Student: The target is an HNH endonuclease: MVDKRKLNEKKFKNWEEFEWGRRYWYEVEGKLGWKARYVKEVDINENTLRFYQEIYDNDGRQIEVHHKYPIDEGHIRLKDKT

The starting design is an antibody Fv: VH: QVQLVESGGGLIQPGGSLRLSCAVSGFTFKNAEMTWVRQAPGKGLEWVSVIILDLMEFYADSVVGRFTISRDNSKNTLYLQMNSLRAEDTAVYYCASPDPEIFGRDDFLYWGQGTLVTVSS VL: DIQMTQSPSTLSASVGDRVTITCRASQSIGSYLAWYQQKPGKAPKLLIYDASTLQSGVPSRFSGSGSGTEFTLTISSLQPDDFATYYCQQYYKSPPLTFGQGTKVDIK

Here is the predicted structure of the unmutated complex.
Amino acid sequence: MVDKRKLNEKKFKNWEEFEWGRRYWYEVEGKLGWKARYVKEVDINENTLRFYQEIYDNDGRQIEVHHKYPIDEGHIRLKDKT
Amino acid sequence: QVQLVESGGGLIQPGGSLRLSCAVSGFTFKNAEMTWVRQAPGKGLEWVSVIILDLMEFYADSVVGRFTISRDNSKNTLYLQMNSLRAEDTAVYYCASPDPEIFGRDDFLYWGQGTLVTVSS
Amino acid sequence: DIQMTQSPSTLSASVGDRVTITCRASQSIGSYLAWYQQKPGKAPKLLIYDASTLQSGVPSRFSGSGSGTEFTLTISSLQPDDFATYYCQQYYKSPPLTFGQGTKVDIK
Repeated sequence: MVDKRKLNEKKFKNWEEFEWGRRYWYEVEGKLGWKARYVKEVDINENTLRFYQEIYDNDGRQIEVHHKYPIDEGHIRLKDKT
Repeated sequence: QVQLVESGGGLIQPGGSLRLSCAVSGFTFKNAEMTWVRQAPGKGLEWVSVIILDLMEFYADSVVGRFTISRDNSKNTLYLQMNSLRAEDTAVYYCASPDPEIFGRDDFLYWGQGTLVTVSS
Repeated sequence: DIQMTQSPSTLSASVGDRVTITCRASQSIGSYLAWYQQKPGKAPKLLIYDASTLQSGVPSRFSGSGSGTEFTLTISSLQPDDFATYYCQQYYKSPPLTFGQGTKVDIK
């Protein structure tokens, strides 16, 4: 338990606590001002519930999400409607 | 200039262990999703494992519990620890990566030249 | 897992021929498809990503088309350098990524 939590804190560097567990995230900057956010959600025992990637364009708009764990749902494009 | 260079392949008996390495240069390694892909002699390409940055690892069903993917970002090196090797693990092992600065693309732009692992009595 | 099926498994062609290779996905993958070229003893080389976008440095005689479940790689006029094995790969569900079984293009 403690080792898993310290490891997640070190690797993701960002987290928020909830009644059900924690959400960790790590951001990477790419070309053209785009960002990827990798998110891990864990339960109170630090078991992984979900892992997914969010992609943001240079205006900060989320344009894609890709859920990878427990079930890969494929790339889901959140197309710009404007 | 991007380079991926695999090493550590060789001949091993069934049940043995090997550790493969992939030395990486030319892009920001710590931000990369690094993958092992293998190819049995005369056969197609088979995905083996991915390490997503230093955050999460996934394995093909054929290797889960036997292989461990890892990385050392201070050495720009990807590893594959292969235990309990079987004849069907005989293959050329490639490390591969998407462009780490372009998101939403998981195609493999960068490949090493591969290292041969032969598992034989 | 998403199964990728290529056809034909092998083909024989002459320099100058138009060559078409088909890749079928077991479920819709949108446009999340790549094509690779591989020569004996070499690593695969990316040709096309996003189903139809030509990778930088790849000759314009290569083109890709399709979306959903059916995809095509076309070589408009086959050159000596194009005798190789070609693989499609889906990355819609990226663990696990899956490849087609390959299409070998041999000289006639």

How does it sit on the target?

Tutor: I'll mark heavy-chain residues HC and light-chain residues LC, numbered sequentially along each chain; unmarked residues belong to the target. In CDR-H2, HC I52, HC L53, HC L55, HC M56 and HC F58 cover an aromatic patch formed by F12, Y26, Y38, F51 and Y69. In CDR-H3, HC F103 lies against the strands around V28, W34 and I55. CDR-L3 follows the target loop from D72 to H75. All structures here, and all verdicts on binding, are computed rather than measured.

Student: The first step is HC M56F + LC K93Y. HC M56 touches F51 and Y69, while LC K93 rests against D72 and E73 and hydrogen-bonds to the D72 backbone. What happens?

Tutor: The design ranks higher and becomes the parent, the best so far, on which further changes are made. HC F56 keeps the methionine's partners and adds K40 and T48. LC Y93 loses the hydrogen bond but reaches G74. The rings may cover the surface more fully, though neither change can take the credit alone.

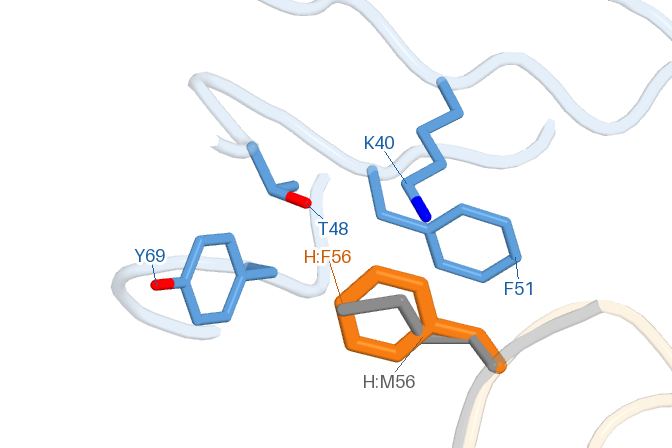
HC M56F near K40, T48, F51 and Y69, with the old side chain gray, the new one orange and target residues blue. These views use one predicted model apiece and draw its polar contacts as dashes; the text goes by what most predictions agree on, which may be fewer bonds.

Student: HC L53 lies against Y26 and Y38. What does HC L53T do?

Tutor: It is expected to hurt, so the parent stays. Threonine keeps Y38 but loses Y26. A shorter, more polar side chain probably cannot span these rings as leucine does.

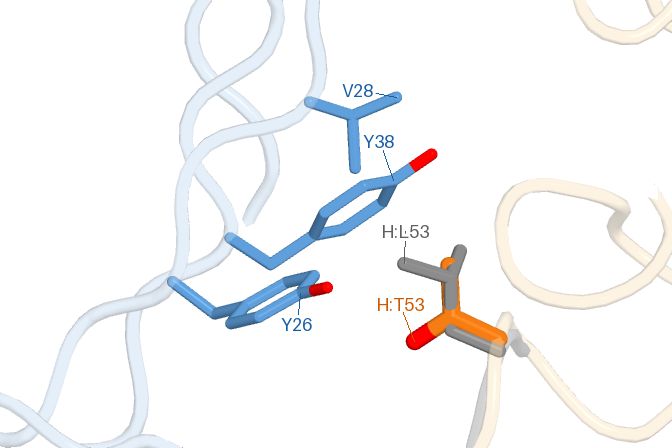
HC L53T beside target Y26, V28 and Y38.

Student: What about HC D54R + LC Y92I? HC D54 only grazes K11. LC Y92 leans on G74 and H75, and its backbone hydrogen-bonds to that of H75.

Tutor: Predicted binding is weaker, and the pair is dropped. LC I92 keeps the backbone bond but loses the packing, and LC S94 loses a hydrogen bond to K68. HC R54 still only grazes K11. The lost contacts could be responsible, as could a positive charge placed near a lysine.

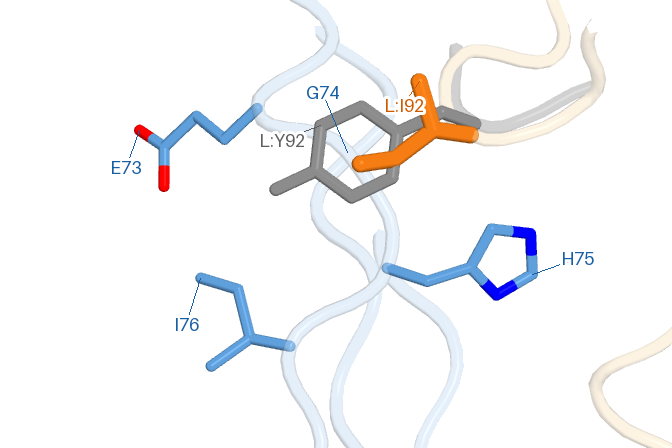
LC Y92I along target E73, G74, H75 and I76.

Student: Next is HC F56L + LC Y91N. HC F56 contacts K40, T48, F51 and Y69, and LC Y91 bonds to H75 through its backbone.

Tutor: This ranks lower than the parent. LC N91 preserves the backbone bond, but HC L56 retains only F51. Nearby, HC L55 loses Y26 and HC F58 loses F51. Looser CDR-H2 packing is a plausible cause, although removing the light-chain ring may also matter.

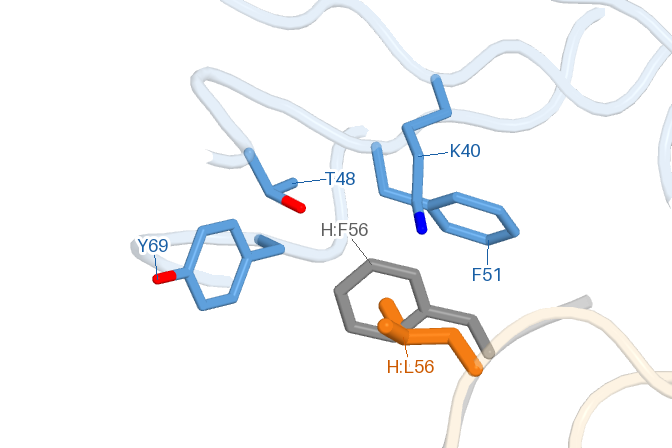
HC F56L among target K40, T48, F51 and Y69.

Student: And HC F58L + HC F103K? HC F58 meets F51, K68 and Y69. HC F103 sits against V28, E29, G30, W34, K35, A36 and I55.

Tutor: That is a far poorer predicted binder. HC L58 merely brushes K68 and Y69, and HC K103 holds only V28 and A36. A new salt bridge from HC E33 to K68 does not rescue it. Lysine likely suits this largely nonpolar site badly, but both rings go together, so their shares of the loss are unknown.

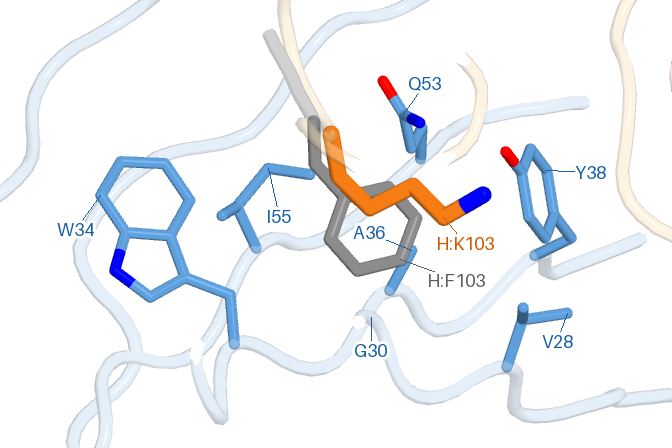
HC F103K with target V28, G30, W34, A36 and I55.

Student: HC E33 hydrogen-bonds to Y38. How does HC E33Y fare?

Tutor: It ranks about level with the parent and is not kept. The tyrosine rests against Y38 and hydrogen-bonds to Q53 instead, apparently an even trade.

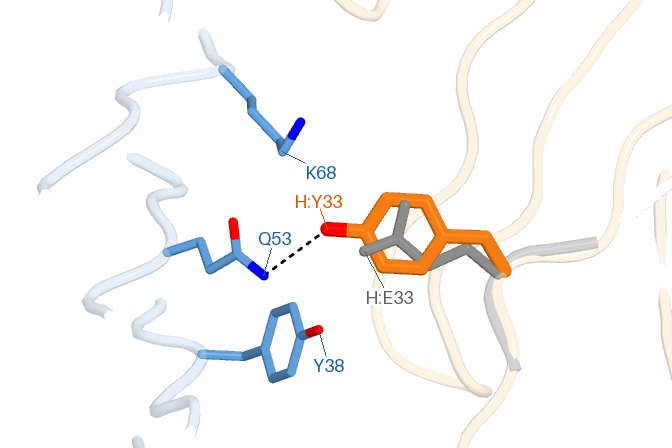
HC E33Y near target Y38, Q53 and K68.

Student: Then comes HC L55I + LC Y32S. HC L55 touches K11, F12, Y26, Y38 and F51. LC Y32, in CDR-L1, lies on H75 and hydrogen-bonds to R77.

Tutor: Together they weaken predicted binding. The isoleucine loses Y26, the serine makes no lasting target contact, and LC S94 loses a bond to K68. Serine is probably too short to replace tyrosine here, while isoleucine's different branching may add to the cost.

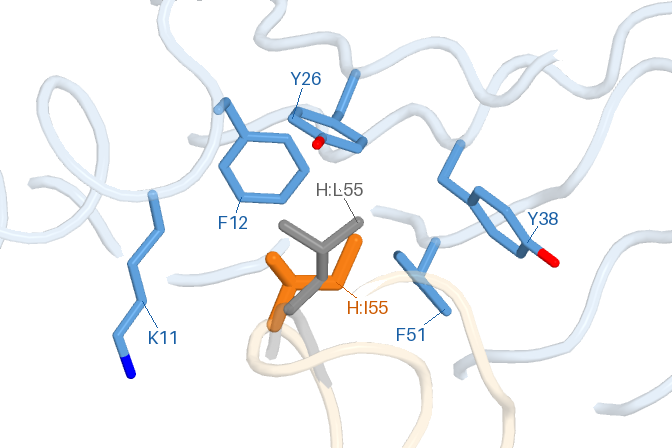
HC L55I amid target K11, F12, Y26, Y38 and F51.

Student: What of HC I52L + LC Y92L? HC I52 contacts Y38, F51 and K68, and LC Y92 sits along G74 and H75.

Tutor: Predicted binding is essentially unchanged, so the parent stands. HC L52 gives up Y38, which HC E33 now lies against. LC L92 preserves both the packing and the backbone bond. Since isoleucine lost that packing, shape may matter more here than aromaticity.

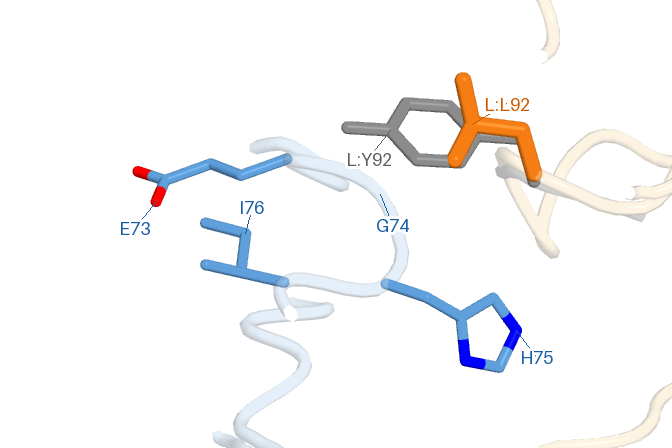
LC Y92L beside target E73, G74, H75 and I76.

Student: The next step is HC F56A + LC Y32N. The phenylalanine spans K40, T48, F51 and Y69, and the tyrosine engages H75 and R77.

Tutor: The result is a poorer predicted binder. HC A56 reaches only F51, while LC N32 scarcely meets H75 and has no bond to R77. Both smaller residues seem to leave target surface uncovered, though their effects cannot be separated.

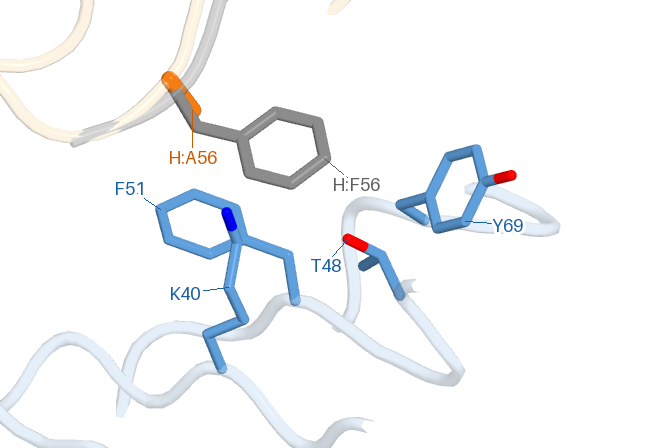
HC F56A with target K40, T48, F51 and Y69.

Student: HC D99, in CDR-H3, is only just in contact with K31. What does HC D99E bring?

Tutor: No real shift in rank, and it is not carried forward. The longer glutamate does form a salt bridge with K31. Such a pair may gain little because both charges must give up water and freedom of movement.

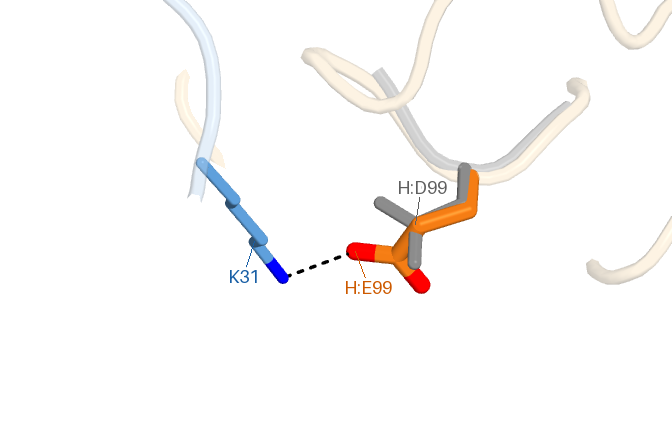
HC D99E next to target K31.

Student: How about HC F56W + LC Y92L? The old residues cover K40, T48, F51 and Y69 on the heavy side, and G74 and H75 on the light.

Tutor: It ranks about the same, leaving the parent in place. Both replacements keep those partners, although HC F58 loses F51 and Y69. Tryptophan appears to fit, but its extra bulk reaches nothing new and may displace its neighbour.

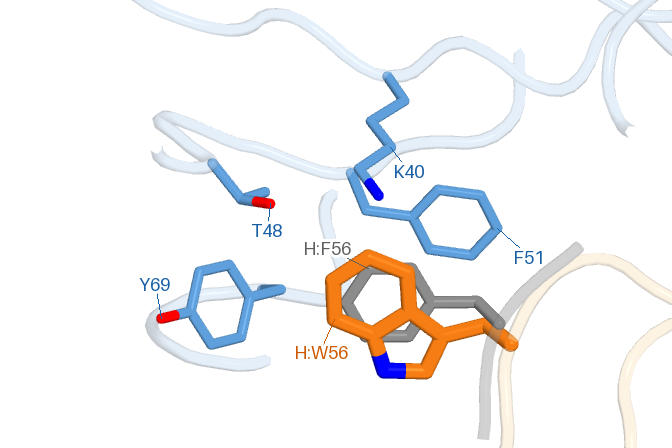
HC F56W against target K40, T48, F51 and Y69.

Student: Now HC F56M + HC E101L. HC F56 has those same partners, and HC E101 rests on K31, with a hydrogen bond between their backbones.

Tutor: The pair is expected to be neutral and is not adopted. HC M56 loses K40 and T48. HC L101 adds G30 and keeps the backbone bond, which needs no particular side chain. Either a gain offsets a loss, or both changes matter little.

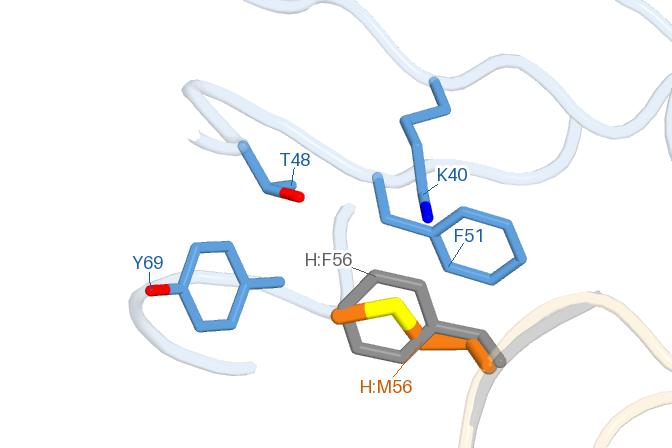
HC F56M near target K40, T48, F51 and Y69.

Student: In the parent, LC P95 makes only glancing contact with K68 and D72. What happens with LC P95T?

Tutor: Predicted binding is stronger, and this becomes the new parent. Threonine hydrogen-bonds to D72 through both backbone and side chain. LC S94 also gains a bond to D72, while losing its backbone bond to K68. Proline has neither a backbone NH nor a hydroxyl, so the likely benefit is supplying donors to the aspartate.

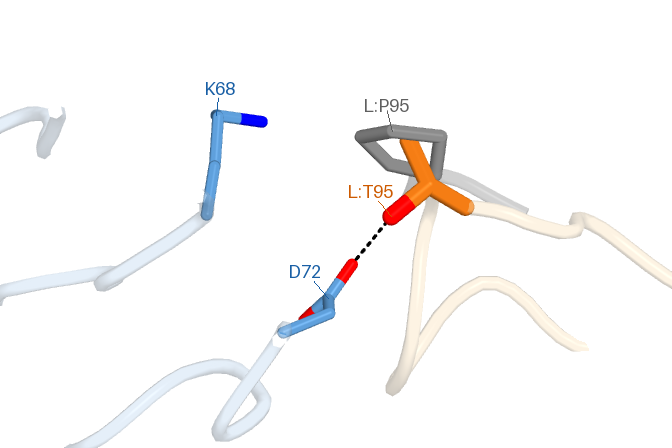
LC P95T beside target K68 and D72.

Student: LC Y93 lies along D72, E73 and G74. What if LC Y93K restores the lysine?

Tutor: The rank hardly moves, and the parent keeps its tyrosine. Lysine touches only D72, so the ring's wider coverage seems dispensable, at least with LC T95 present.

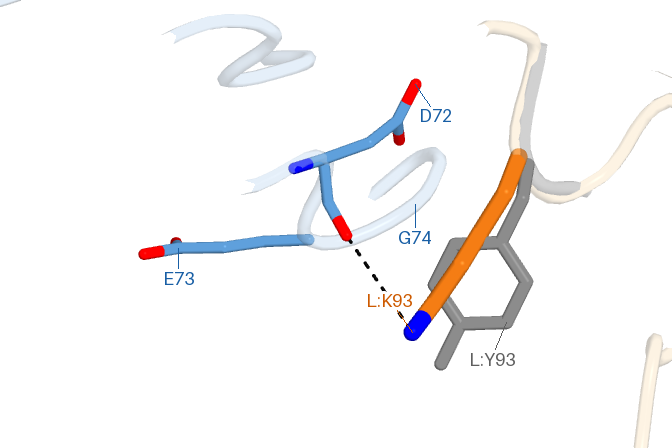
LC Y93K along target D72, E73 and G74.

Student: HC G104 skims Q53, I55, E64 and H75. How does HC G104L do?

Tutor: It is a comparable predicted binder and is not retained. Leucine settles against W34, I55, E64 and R77. There is evidently room for it, but the contacts do not explain why the added packing brings no gain.

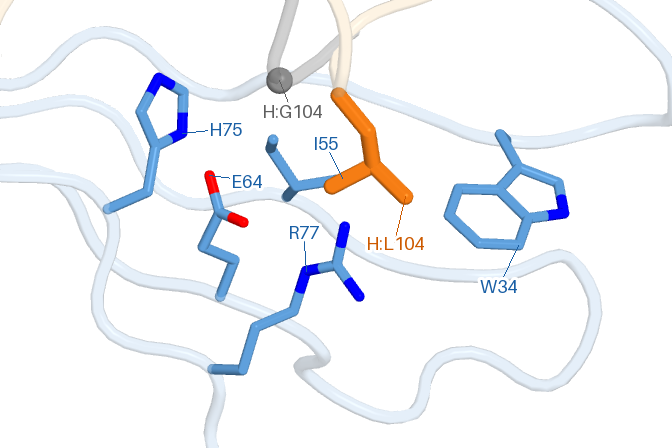
HC G104L among target W34, I55, E64, H75 and R77.

Student: And HC E101W + LC Y93K? The glutamate has its contact and backbone bond with K31, and the tyrosine covers D72 through G74.

Tutor: Predicted binding stays about the same, and so the parent remains. HC W101 lies against G30 instead of K31 but keeps the backbone bond, and LC K93 again touches only D72. Both positions appear tolerant of quite different side chains.

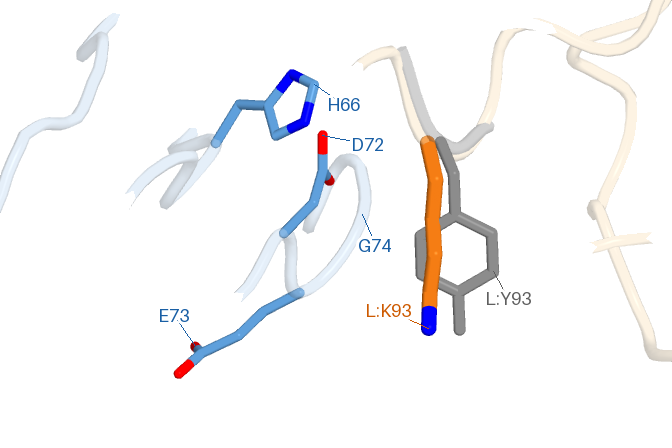
LC Y93K with target H66, D72, E73 and G74.

Student: Which design is best overall?

Tutor: The one carrying HC M56F + LC K93Y + LC P95T. It ranks far higher than the start, and its interface is modelled with confidence.

Its sequence is: VH: QVQLVESGGGLIQPGGSLRLSCAVSGFTFKNAEMTWVRQAPGKGLEWVSVIILDLFEFYADSVVGRFTISRDNSKNTLYLQMNSLRAEDTAVYYCASPDPEIFGRDDFLYWGQGTLVTVSS VL: DIQMTQSPSTLSASVGDRVTITCRASQSIGSYLAWYQQKPGKAPKLLIYDASTLQSGVPSRFSGSGSGTEFTLTISSLQPDDFATYYCQQYYYSTPLTFGQGTKVDIK

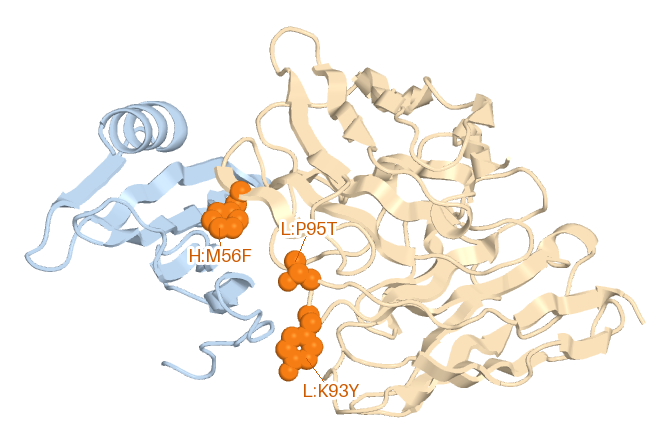
The final complex, with the target pale blue, the binder pale orange and the side chains from HC M56F + LC K93Y + LC P95T as orange spheres.

Student: So what does this target want from a binder?

Tutor: The predictions favor broad hydrophobic cover of the aromatic patch. That means leucine over threonine at HC 53, and a large residue such as phenylalanine at HC 56, where tryptophan and methionine also hold level in paired changes. They favor keeping HC F58 and HC F103, along with HC L55 and LC Y32, although that evidence also comes from pairs.

On the loop from D72 to H75, they favor hydrogen-bond donors facing D72, with LC T95 the clearest single gain. LC 92 is best served by tyrosine or leucine, which lie against G74 and H75. HC 33, HC 99, HC 101, HC 104 and LC 93 accept the alternatives tried, but extra contacts there do not raise the rank.

The changes to avoid are those that shrink the side chains covering the aromatic patch or H75, and probably any that put a charge where HC F103 sits.